Side-chain preferences of an antibody Fv modelled against an Actinomadura DUF2188 protein

The surface covered by the antibody Fv comprised several strands, their adjoining loops and one side of a helix in a DUF2188 domain-containing protein from Actinomadura. All structures and binding changes described here were predicted by computation, not observed in experiments.

Target sequence: MTSTPTSAADAQARLKAEFPGWSIIHSDRGRWWATRGPLLREDLNREASVDADTPEQLAEQIRAVTR

Starting Fv: VH: QVQLVQSGAEVKKPGSSVKVSCKASGGSLYNLRIGWVRQAPGQGLEWVGSVYALLGKTNYARKFQGRVTITADKSSNIAYMELTSLRFEDTAVYYCAREVFPLEPSSSGNLVAYMDVWGQGTTVTVSS VL: QSALTQPPSASGSPGQSVTISCTGTYNDVGSFPFVSWYQQHAGKVPKLMIFEDSKRPSGVPDRFSGSKSGNTASLTVSGLQAEDEADYYCSSLDLDYAEWVFGGGTKLTVL

A model of the two together, with the target as the first chain:
């Protein structure tokens, strides 16, 4: 698979900037993960965590969780 | 306090399918990630897959890819695991469990994840 | 990748301490994912004992402790009691394949 001209480090930095309340993790073999910290009420939500093959797919999932 | 209550035991023939249910009570399935873990007689725990109910997003263990379908019905508050093309080796107790991902961001490049609430288990026996 | 190796058995006498190891494989030093530990009595459902390598859920006695160094996580049961006789499993999330991995389990016998 051909990579984009953007490095993984650049993609991670852009994701962190777009989603500042989220931790962005890029695994050793290239899977993208995002998680965020405590929500407004502890008993409503445990957390949100999503994973994807690409940073674009990850961003779409983050937006879907956060609306 | 969320509780997970599973459907009853099943006896199936090789080549058939089984669908196990996992109902959440005392809380909503809406934001939960429900995982499925099985245990063959005298053996260890083996993760099968999961569904994040809010998104309908699934992850399946590679071993089961193509034979398993995991779903969540938010309106009934029930998650399901369906396993097809059953073999004798699929005889096991199948547990559902709530998968918890961290309340805090990881700073080490790792995710905090664990399974804190378990269903009572559903025994599936595959025999001729 | 991401196999978790546990000894098949461990034993101790009442009042002693027993440590169960869980060894993983990883590419970089310090990248071993957070480990959780589960206790399972014969015929019962698994119970979470330790998460995030060393944290205990409410209701788990403080004689259960967890640690991790390098690619080995450890569960230590101090002040061993008869009811501690059970199978113990470590587990972690493989971030590359988005799969949970369990160790093979350790049968703890109280002598």
């Amino acid at each position: 698979m051909t990579s984009t001209p953007t490095s993984a480090a650049d993609a991670q930095a852009r994701l962190k900037a777009e989603f500042p309340g989220w931790s962005i993790i890029h695994s050793d073999r290239g899977r993208w993960w995002a998680t965020r910290g405590p929500l407004l009420r502890e008993d409503l939500n445990r957390e949100a965590s999503v994973d994807a093959d690409t940073p674009e797919q990850l961003a779409e999932q983050i937006r879907a969780v956060t609306r | 306090q969320v509780q997970l209550v599973q459907s009853g035991a099943e006896v199936k023939k090789p080549g058939s399918s089984v669908k196990v249910s996992c109902k959440a009570s005392g809380g909503s399935l809406y934001n939960l990630r429900i995982g499925w873990v099985r245990q063959a007689p005298g053996q260890g725990l083996e993760w099968v897959g999961s569904v994040y109910a809010l998104l309908g997003k699934t992850n399946y263990a590679r071993k089961f890819q193509g034979r398993v379908t995991i779903t969540a019905d938010k309106s009934s508050n029930i998650a399901y695991m369906e396993l097809t093309s059953l073999r004798f080796e699929d005889t096991a107790v199948y547990y559902c469990a709530r998968e918890v991902f961290p309340l805090e961001p990881s700073s080490s490049g790792n995710l905090v994840a664990y399974m804190d609430v378990w269903g009572q288990g559903t025994t599936v026996t595959v025999s001729s | 990748q991401s196999a978790l190796t546990q000894p098949p058995s461990a034993s101790g006498s009442p009042g002693q301490s027993v440590t169960i190891s869980c060894t993983g494989t990883y590419n970089d030093v310090g990248s071993f994912p957070f480990v959780s530990w589960y206790q399972q009595h014969a015929g019962k459902v698994p119970k979470l004992m330790i998460f995030e390598d060393s944290k205990r859920p409410s209701g788990v006695p403080d004689r259960f402790s967890g640690s991790k160094s390098g690619n080995t996580a450890s569960l230590t049961v101090s002040g061993l009691q008869a009811e501690d006789e059970a199978d113990y499993y470590c587990s972690s999330l493989d971030l590359d394949y988005a799969e949970w991995v369990f160790g093979g389990g350790t049968k703890l016998t109280v002598l």

Binder residues carry H: or L: for the heavy or light chain and are numbered sequentially along each chain; unprefixed residues belong to the target. Initially, CDR-H2 lay against Val50, Asp51 and the helix bearing Val65, CDR-H3 ran across Ile25, Thr35 and Glu47, and CDR-L3 covered Trp33 and the turn at Arg29. Each round was compared with the parent sequence, the best design up to that point.

In round 1, the binder with H:Val100→Lys and H:Pro102→Tyr was predicted to be comparable to the parent sequence. In CDR-H3, lysine formed a salt bridge with Glu47, which valine had only grazed, while tyrosine remained at the fringe of Thr35. The added charge pair brought no net benefit in this combination, and neither mutation was kept.

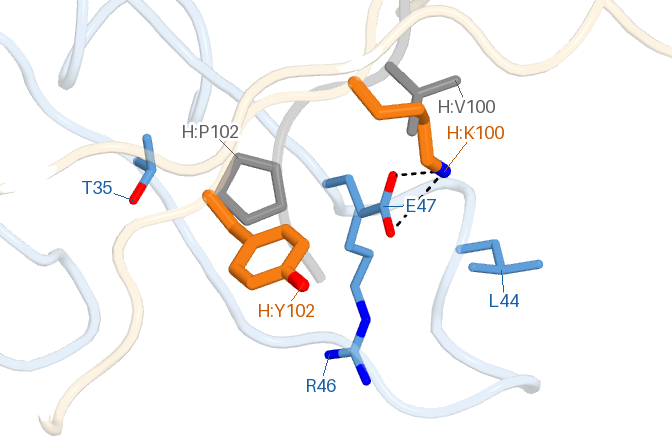
H:Val100→Lys and H:Pro102→Tyr near Thr35 and Glu47, with old side chains gray, new ones orange and target residues blue. The close-ups each come from a single predicted structure, whose polar contacts are dashed; the discussion ignores those that don't recur across predictions.

In round 2, the computed effect of H:Arg33→Lys, H:Asn110→Gly and L:Asp96→Tyr on binding was strongly unfavorable. No reliable complex emerged. In the parent, H:Arg33 had hydrogen-bonded to the Ser49 backbone, H:Asn110 had merely brushed Ile25, and L:Asp96 had hydrogen-bonded to Ser27 and the backbone of Asp28 and Arg29. Replacing a small carboxylate suited to that turn with a bulky ring was a plausible, though unisolated, cause.

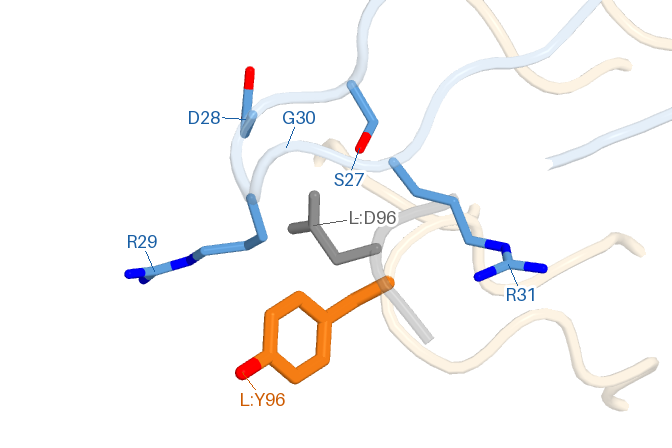
L:Asp96→Tyr beside Ser27, Asp28 and Arg29.

Round 3 combined H:Lys57→Asn, H:Leu103→Glu and L:Ser31→Asn, and the prediction read as a probable loss in affinity. The binder could not be placed with confidence. Asparagine could not reproduce the salt bridge from H:Lys57 to Asp51, and glutamate put a negative charge where leucine had met Pro38 and Glu47. Either might have mattered more than changing L:Ser31, which scarcely reached Asp28.

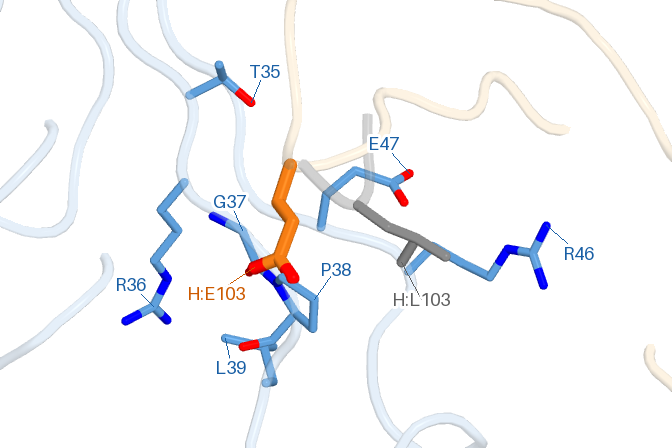
H:Leu103→Glu near Pro38 and Glu47, with the variant superimposed on the parent pose.

As a result of H:Leu54→Ala and H:Lys57→Met in round 4, much predicted affinity was lost. The binding geometry was again uncertain. Alanine shortened a CDR-H2 side chain that had rested on Val65, and methionine removed the charge that paired with Asp51. Any relief of the repulsion between H:Lys57 and Arg31 apparently failed to compensate.

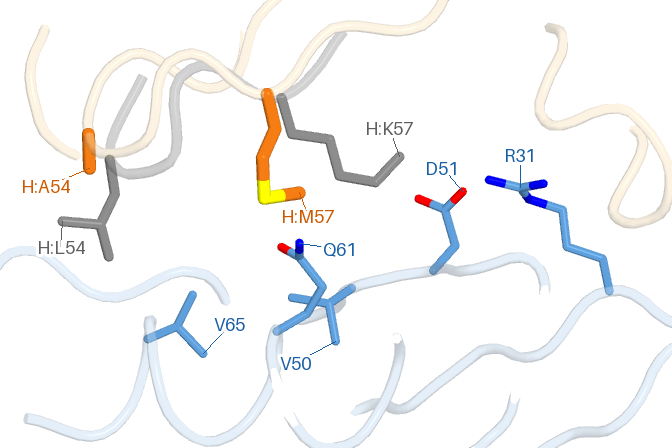
H:Leu54→Ala and H:Lys57→Met near Val65, Asp51 and Gln61.

In round 5, H:Arg33→Lys with H:Pro102→Leu amounted to a predicted improvement. Lysine in CDR-H1 preserved the hydrogen bond to the Ser49 backbone, leucine touched Thr35 and Glu47 as lightly as proline had, and H:Leu111 lost its packing on Ile25. These contacts did not explain the gain, although the result suggested that lysine alone had not caused the setback in round 2. Both mutations entered the parent sequence.

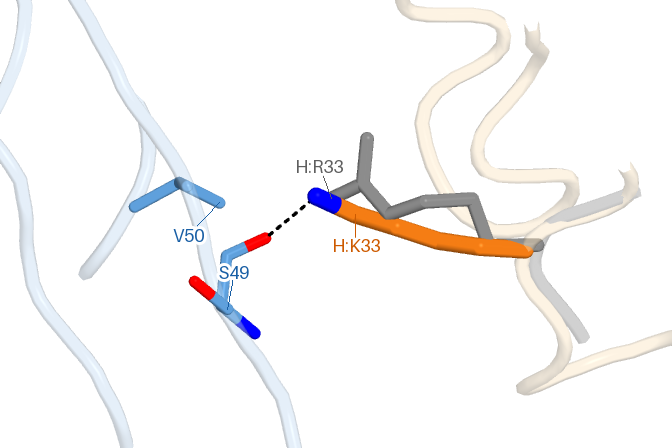
H:Arg33→Lys beside Ser49 and Val50.

The round 6 binder, with H:Leu54→Phe and L:Leu95→Met, was predicted to be far weaker than its parent. Phenylalanine still lay against Val65, and methionine retained the packing and backbone hydrogen bond to Trp33 while also reaching Ile25. The contacts offered no explanation for so large a loss.

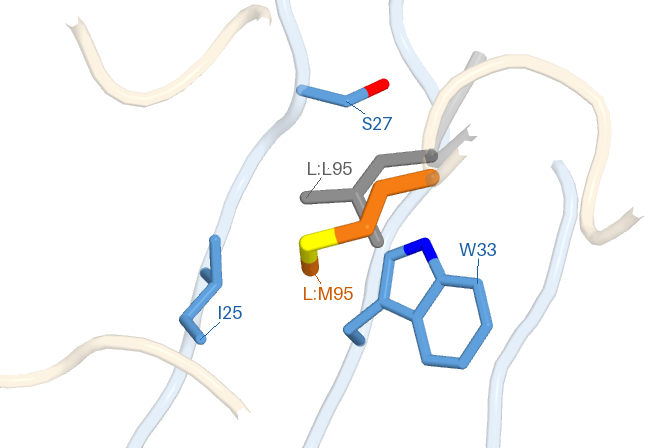
L:Leu95→Met beside Ile25 and Trp33.

For H:Leu102→Phe and L:Tyr97→Phe in round 7, the modelled effect on binding was unfavorable. H:Phe102 stayed marginal to Thr35, and H:Leu111 no longer packed on that residue. In CDR-L3, the tyrosine had lain against Arg29 and hydrogen-bonded to it, whereas phenylalanine made no lasting contact, suggesting that the hydroxyl helped hold the ring there.

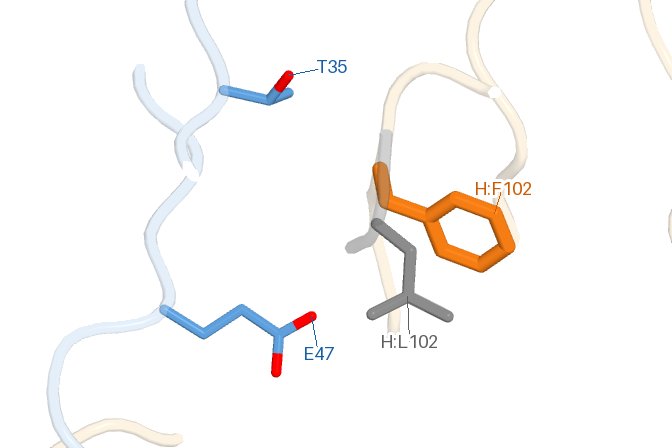
H:Leu102→Phe near Thr35 and Glu47.

Round 8 introduced H:Val100→Arg and H:Leu103→Pro, which the model read as a probable gain in affinity. Where valine had made no stable contact, arginine lay along Glu47 and formed a salt bridge with it. Proline kept leucine's packing on Thr35, Arg36 and Gly37, though not Ser23, and may have stiffened CDR-H3. Nearby, H:Lys33 gained a hydrogen bond to the Ser49 side chain and H:Leu111 returned to Ile25. Since lysine at H:100 had also paired with Glu47 without net benefit, charge alone could not be credited. Both mutations were carried forward.

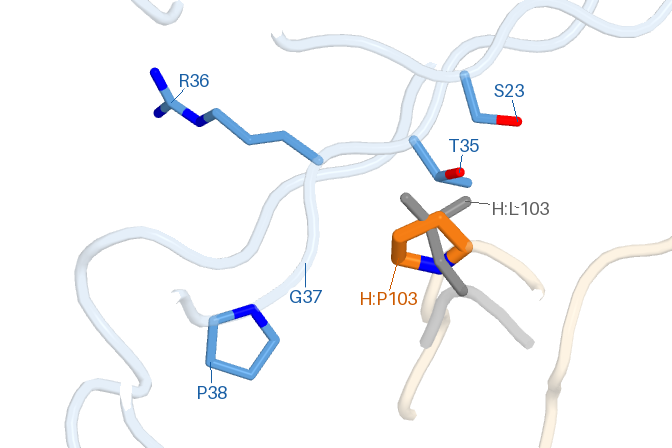
H:Leu103→Pro against Thr35, Arg36 and Gly37.

With H:Tyr52→Lys, H:Leu54→Met and L:Tyr97→Pro in round 9, computed affinity fell sharply. Lysine exchanged the tyrosine's packing on Val50 and Val65 for a salt bridge to Asp51, while H:Asn59 lost its hydrogen bond to that aspartate and H:Lys57 its packing on Asp51 and Gln61. Methionine still met Val65, but proline gave up the hydrogen bond to Arg29. An extra charge seemed a poor substitute for an aromatic ring covering the valines, although the mutations were not separated.

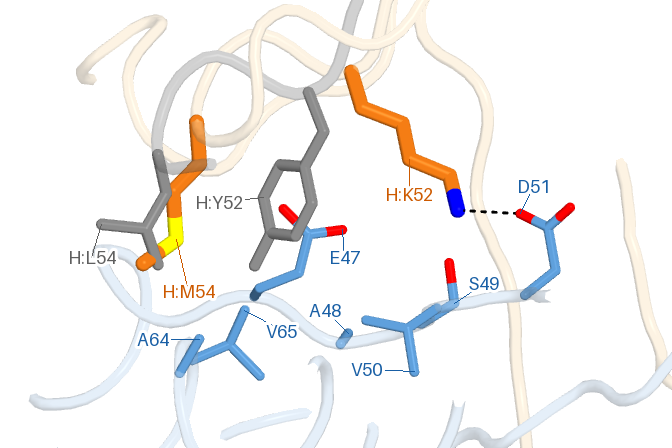
H:Tyr52→Lys and H:Leu54→Met near Val50, Asp51 and Val65.

Taken together, H:Phe101→Ile, H:Leu102→Phe and L:Phe34→Ser in round 10 were a predicted improvement. Isoleucine gave up phenylalanine's contact with Trp33, kept that with Ser49 and made a backbone hydrogen bond to Glu47. H:Phe102 covered Pro38 and Glu47 as the parent's leucine had, and L:34 had no persistent target contact before or after. H:Pro103 also reached Ser23, and L:Tyr97 packed on Arg29. The loop may have seated better, and phenylalanine at H:102, part of the setback in round 7, was evidently acceptable in this setting. All three mutations were retained.

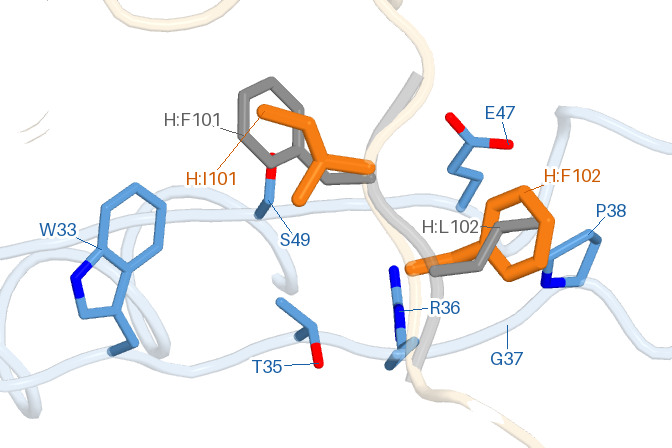
H:Phe101→Ile and H:Leu102→Phe near Pro38, Glu47 and Ser49.

In round 11, the binder carrying L:Val29→Ile and L:Ala98→Trp was expected to be much weaker than the parent sequence. Isoleucine lost a glancing contact with Asp28. Tryptophan packed on Trp33, as alanine had, and added a hydrogen bond to Asp51, but H:Tyr52 left Val50 and Val65, and H:Lys33 lost its bond to the Ser49 backbone. The large indole probably pushed the heavy chain out of position.

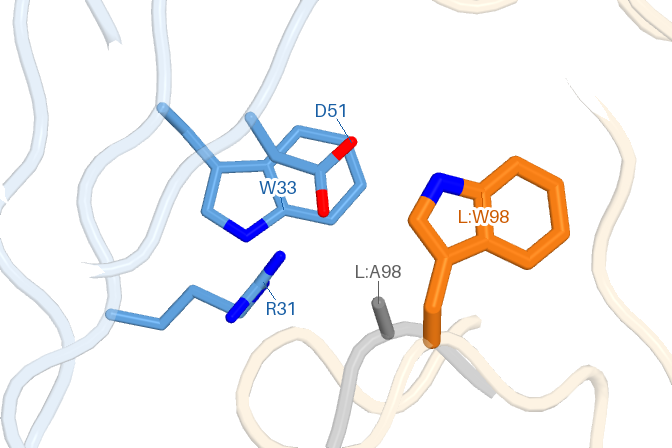
L:Ala98→Trp near Arg31, Trp33 and Asp51.

The effect of H:Asn59→Arg and L:Tyr26→Asn in round 12 was computed to be unfavorable. Arginine replaced a hydrogen bond to Asp51 with a salt bridge but brought positive charge close to Arg31. H:Tyr52 lost its packing on Val50 and H:Lys57 that on Asp51, though the lysine gained a hydrogen bond to Gln61. As L:26 did not engage the target in either form, crowding and repulsion around Asp51 were the likelier explanation.

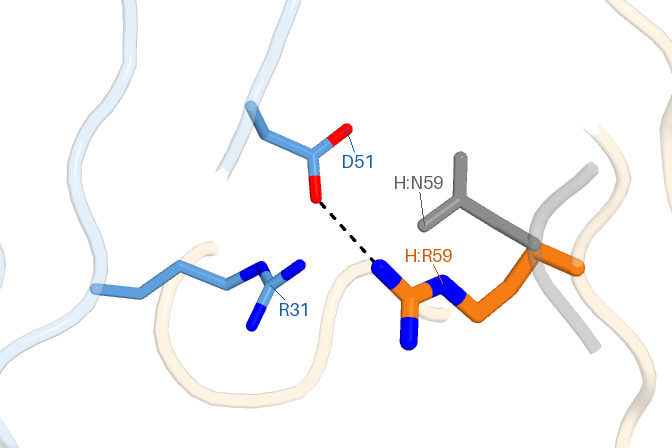
H:Asn59→Arg near Arg31 and Asp51.

Round 13 tested H:Ile101→Val and L:Val29→Ile, and the prediction indicated probably no real difference. Valine preserved the backbone hydrogen bond to Glu47 and the packing on Ser49, so either β-branched residue seemed to suffice. The tolerance of L:Ile29, again away from the target, pointed to L:Trp98 as the problem in round 11. The parent sequence was unchanged.

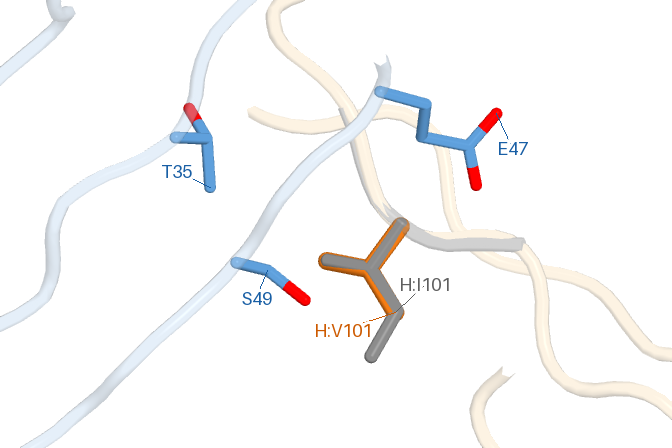
H:Ile101→Val beside Glu47 and Ser49.

Following H:Leu32→Gly and L:Phe51→Trp in round 14, predicted affinity was neither gained nor lost. Glycine removed only a faint contact with Leu44, and neither aromatic residue at framework position L:51 held on to the target. Both positions appeared peripheral, and neither mutation was adopted.

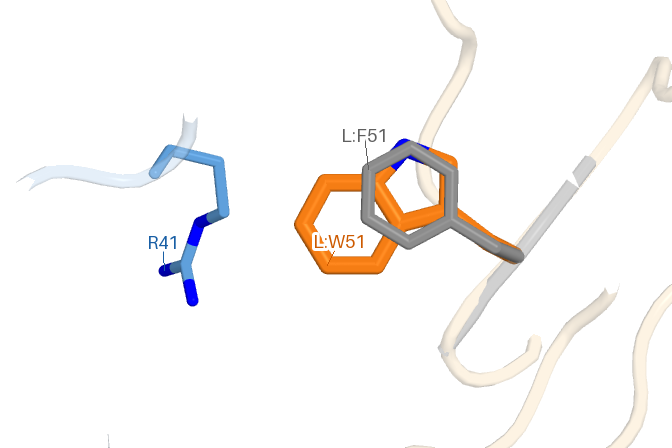
L:Phe51→Trp near Arg41.

In round 15, H:Asn59→Leu with L:Leu93→Gly represented a large predicted setback. No dependable binding mode was obtained. Leucine could not supply asparagine's hydrogen bond to Asp51, and glycine removed a side chain that had packed on Trp33; either loss might have loosened the interface.

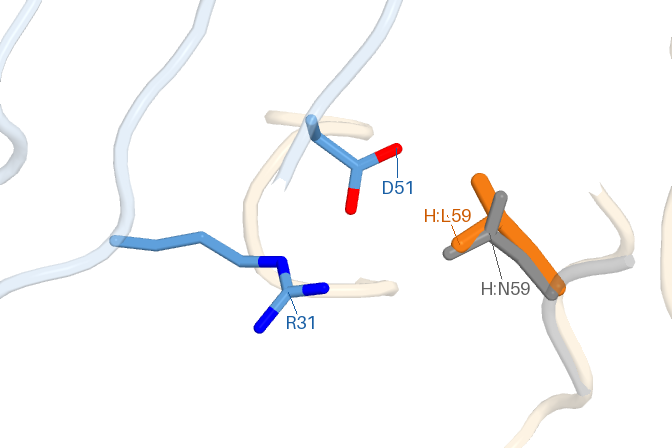
H:Asn59→Leu near Arg31 and Asp51, with the variant superimposed on the parent pose.

The round 16 binder, in which H:Arg100→Val and H:Ile101→Phe restored the starting residues, was predicted to be weaker than its parent. Valine lost the salt bridge to Glu47 and only skimmed Leu44, on which arginine had packed. Phenylalanine still met Ser49 but lacked the backbone hydrogen bond to Glu47, and H:Phe102 left Pro38. This supported the joint value of H:Arg100 and H:Ile101 without dividing the credit.

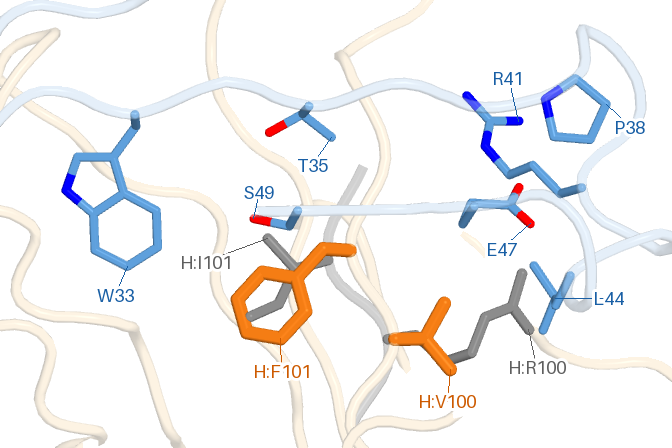
H:Arg100→Val and H:Ile101→Phe near Leu44, Glu47 and Ser49.

The best design was therefore that of round 10, which had a confidently modelled interface and was predicted to bind far better than the starting Fv. It carried H:Lys33, H:Arg100, H:Ile101, H:Phe102, H:Pro103 and L:Ser34.

Final Fv: VH: QVQLVQSGAEVKKPGSSVKVSCKASGGSLYNLKIGWVRQAPGQGLEWVGSVYALLGKTNYARKFQGRVTITADKSSNIAYMELTSLRFEDTAVYYCARERIFPEPSSSGNLVAYMDVWGQGTTVTVSS VL: QSALTQPPSASGSPGQSVTISCTGTYNDVGSFPSVSWYQQHAGKVPKLMIFEDSKRPSGVPDRFSGSKSGNTASLTVSGLQAEDEADYYCSSLDLDYAEWVFGGGTKLTVL

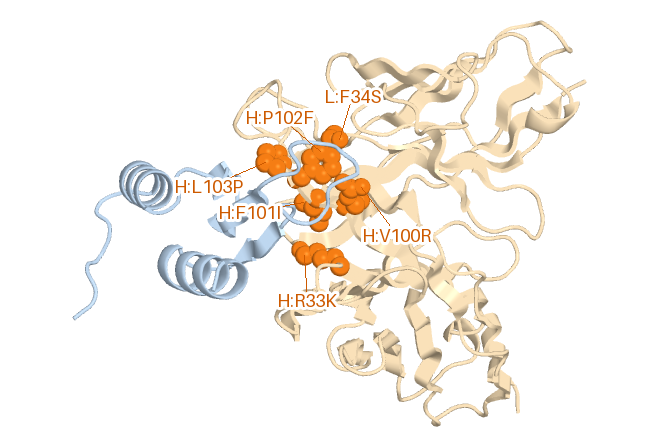
The final complex, with the target pale blue, the binder pale orange and the side chains that differ from the start as orange spheres.

Overall, the predictions favored a CDR-H3 with arginine at H:100 against Glu47 and Leu44, isoleucine or valine at H:101 against Ser49, and phenylalanine and proline at H:102 and H:103 over the stretch from Thr35 to Pro38, with H:Lys33 hydrogen-bonding to Ser49. The patch at Val50 and Val65 was best served by H:Tyr52 and H:Leu54, and Asp51 by H:Lys57 and neutral, polar H:Asn59. On the light chain, the favored designs kept leucines at L:93 and L:95 and a small L:Ala98 around Trp33, with L:Asp96 and L:Tyr97 bonding to the Arg29 turn. Although these inferences came from combined mutations, they argued against bulk at L:98, further positive charge near Arg31, and trading established packing or hydrogen bonds for a new polar contact.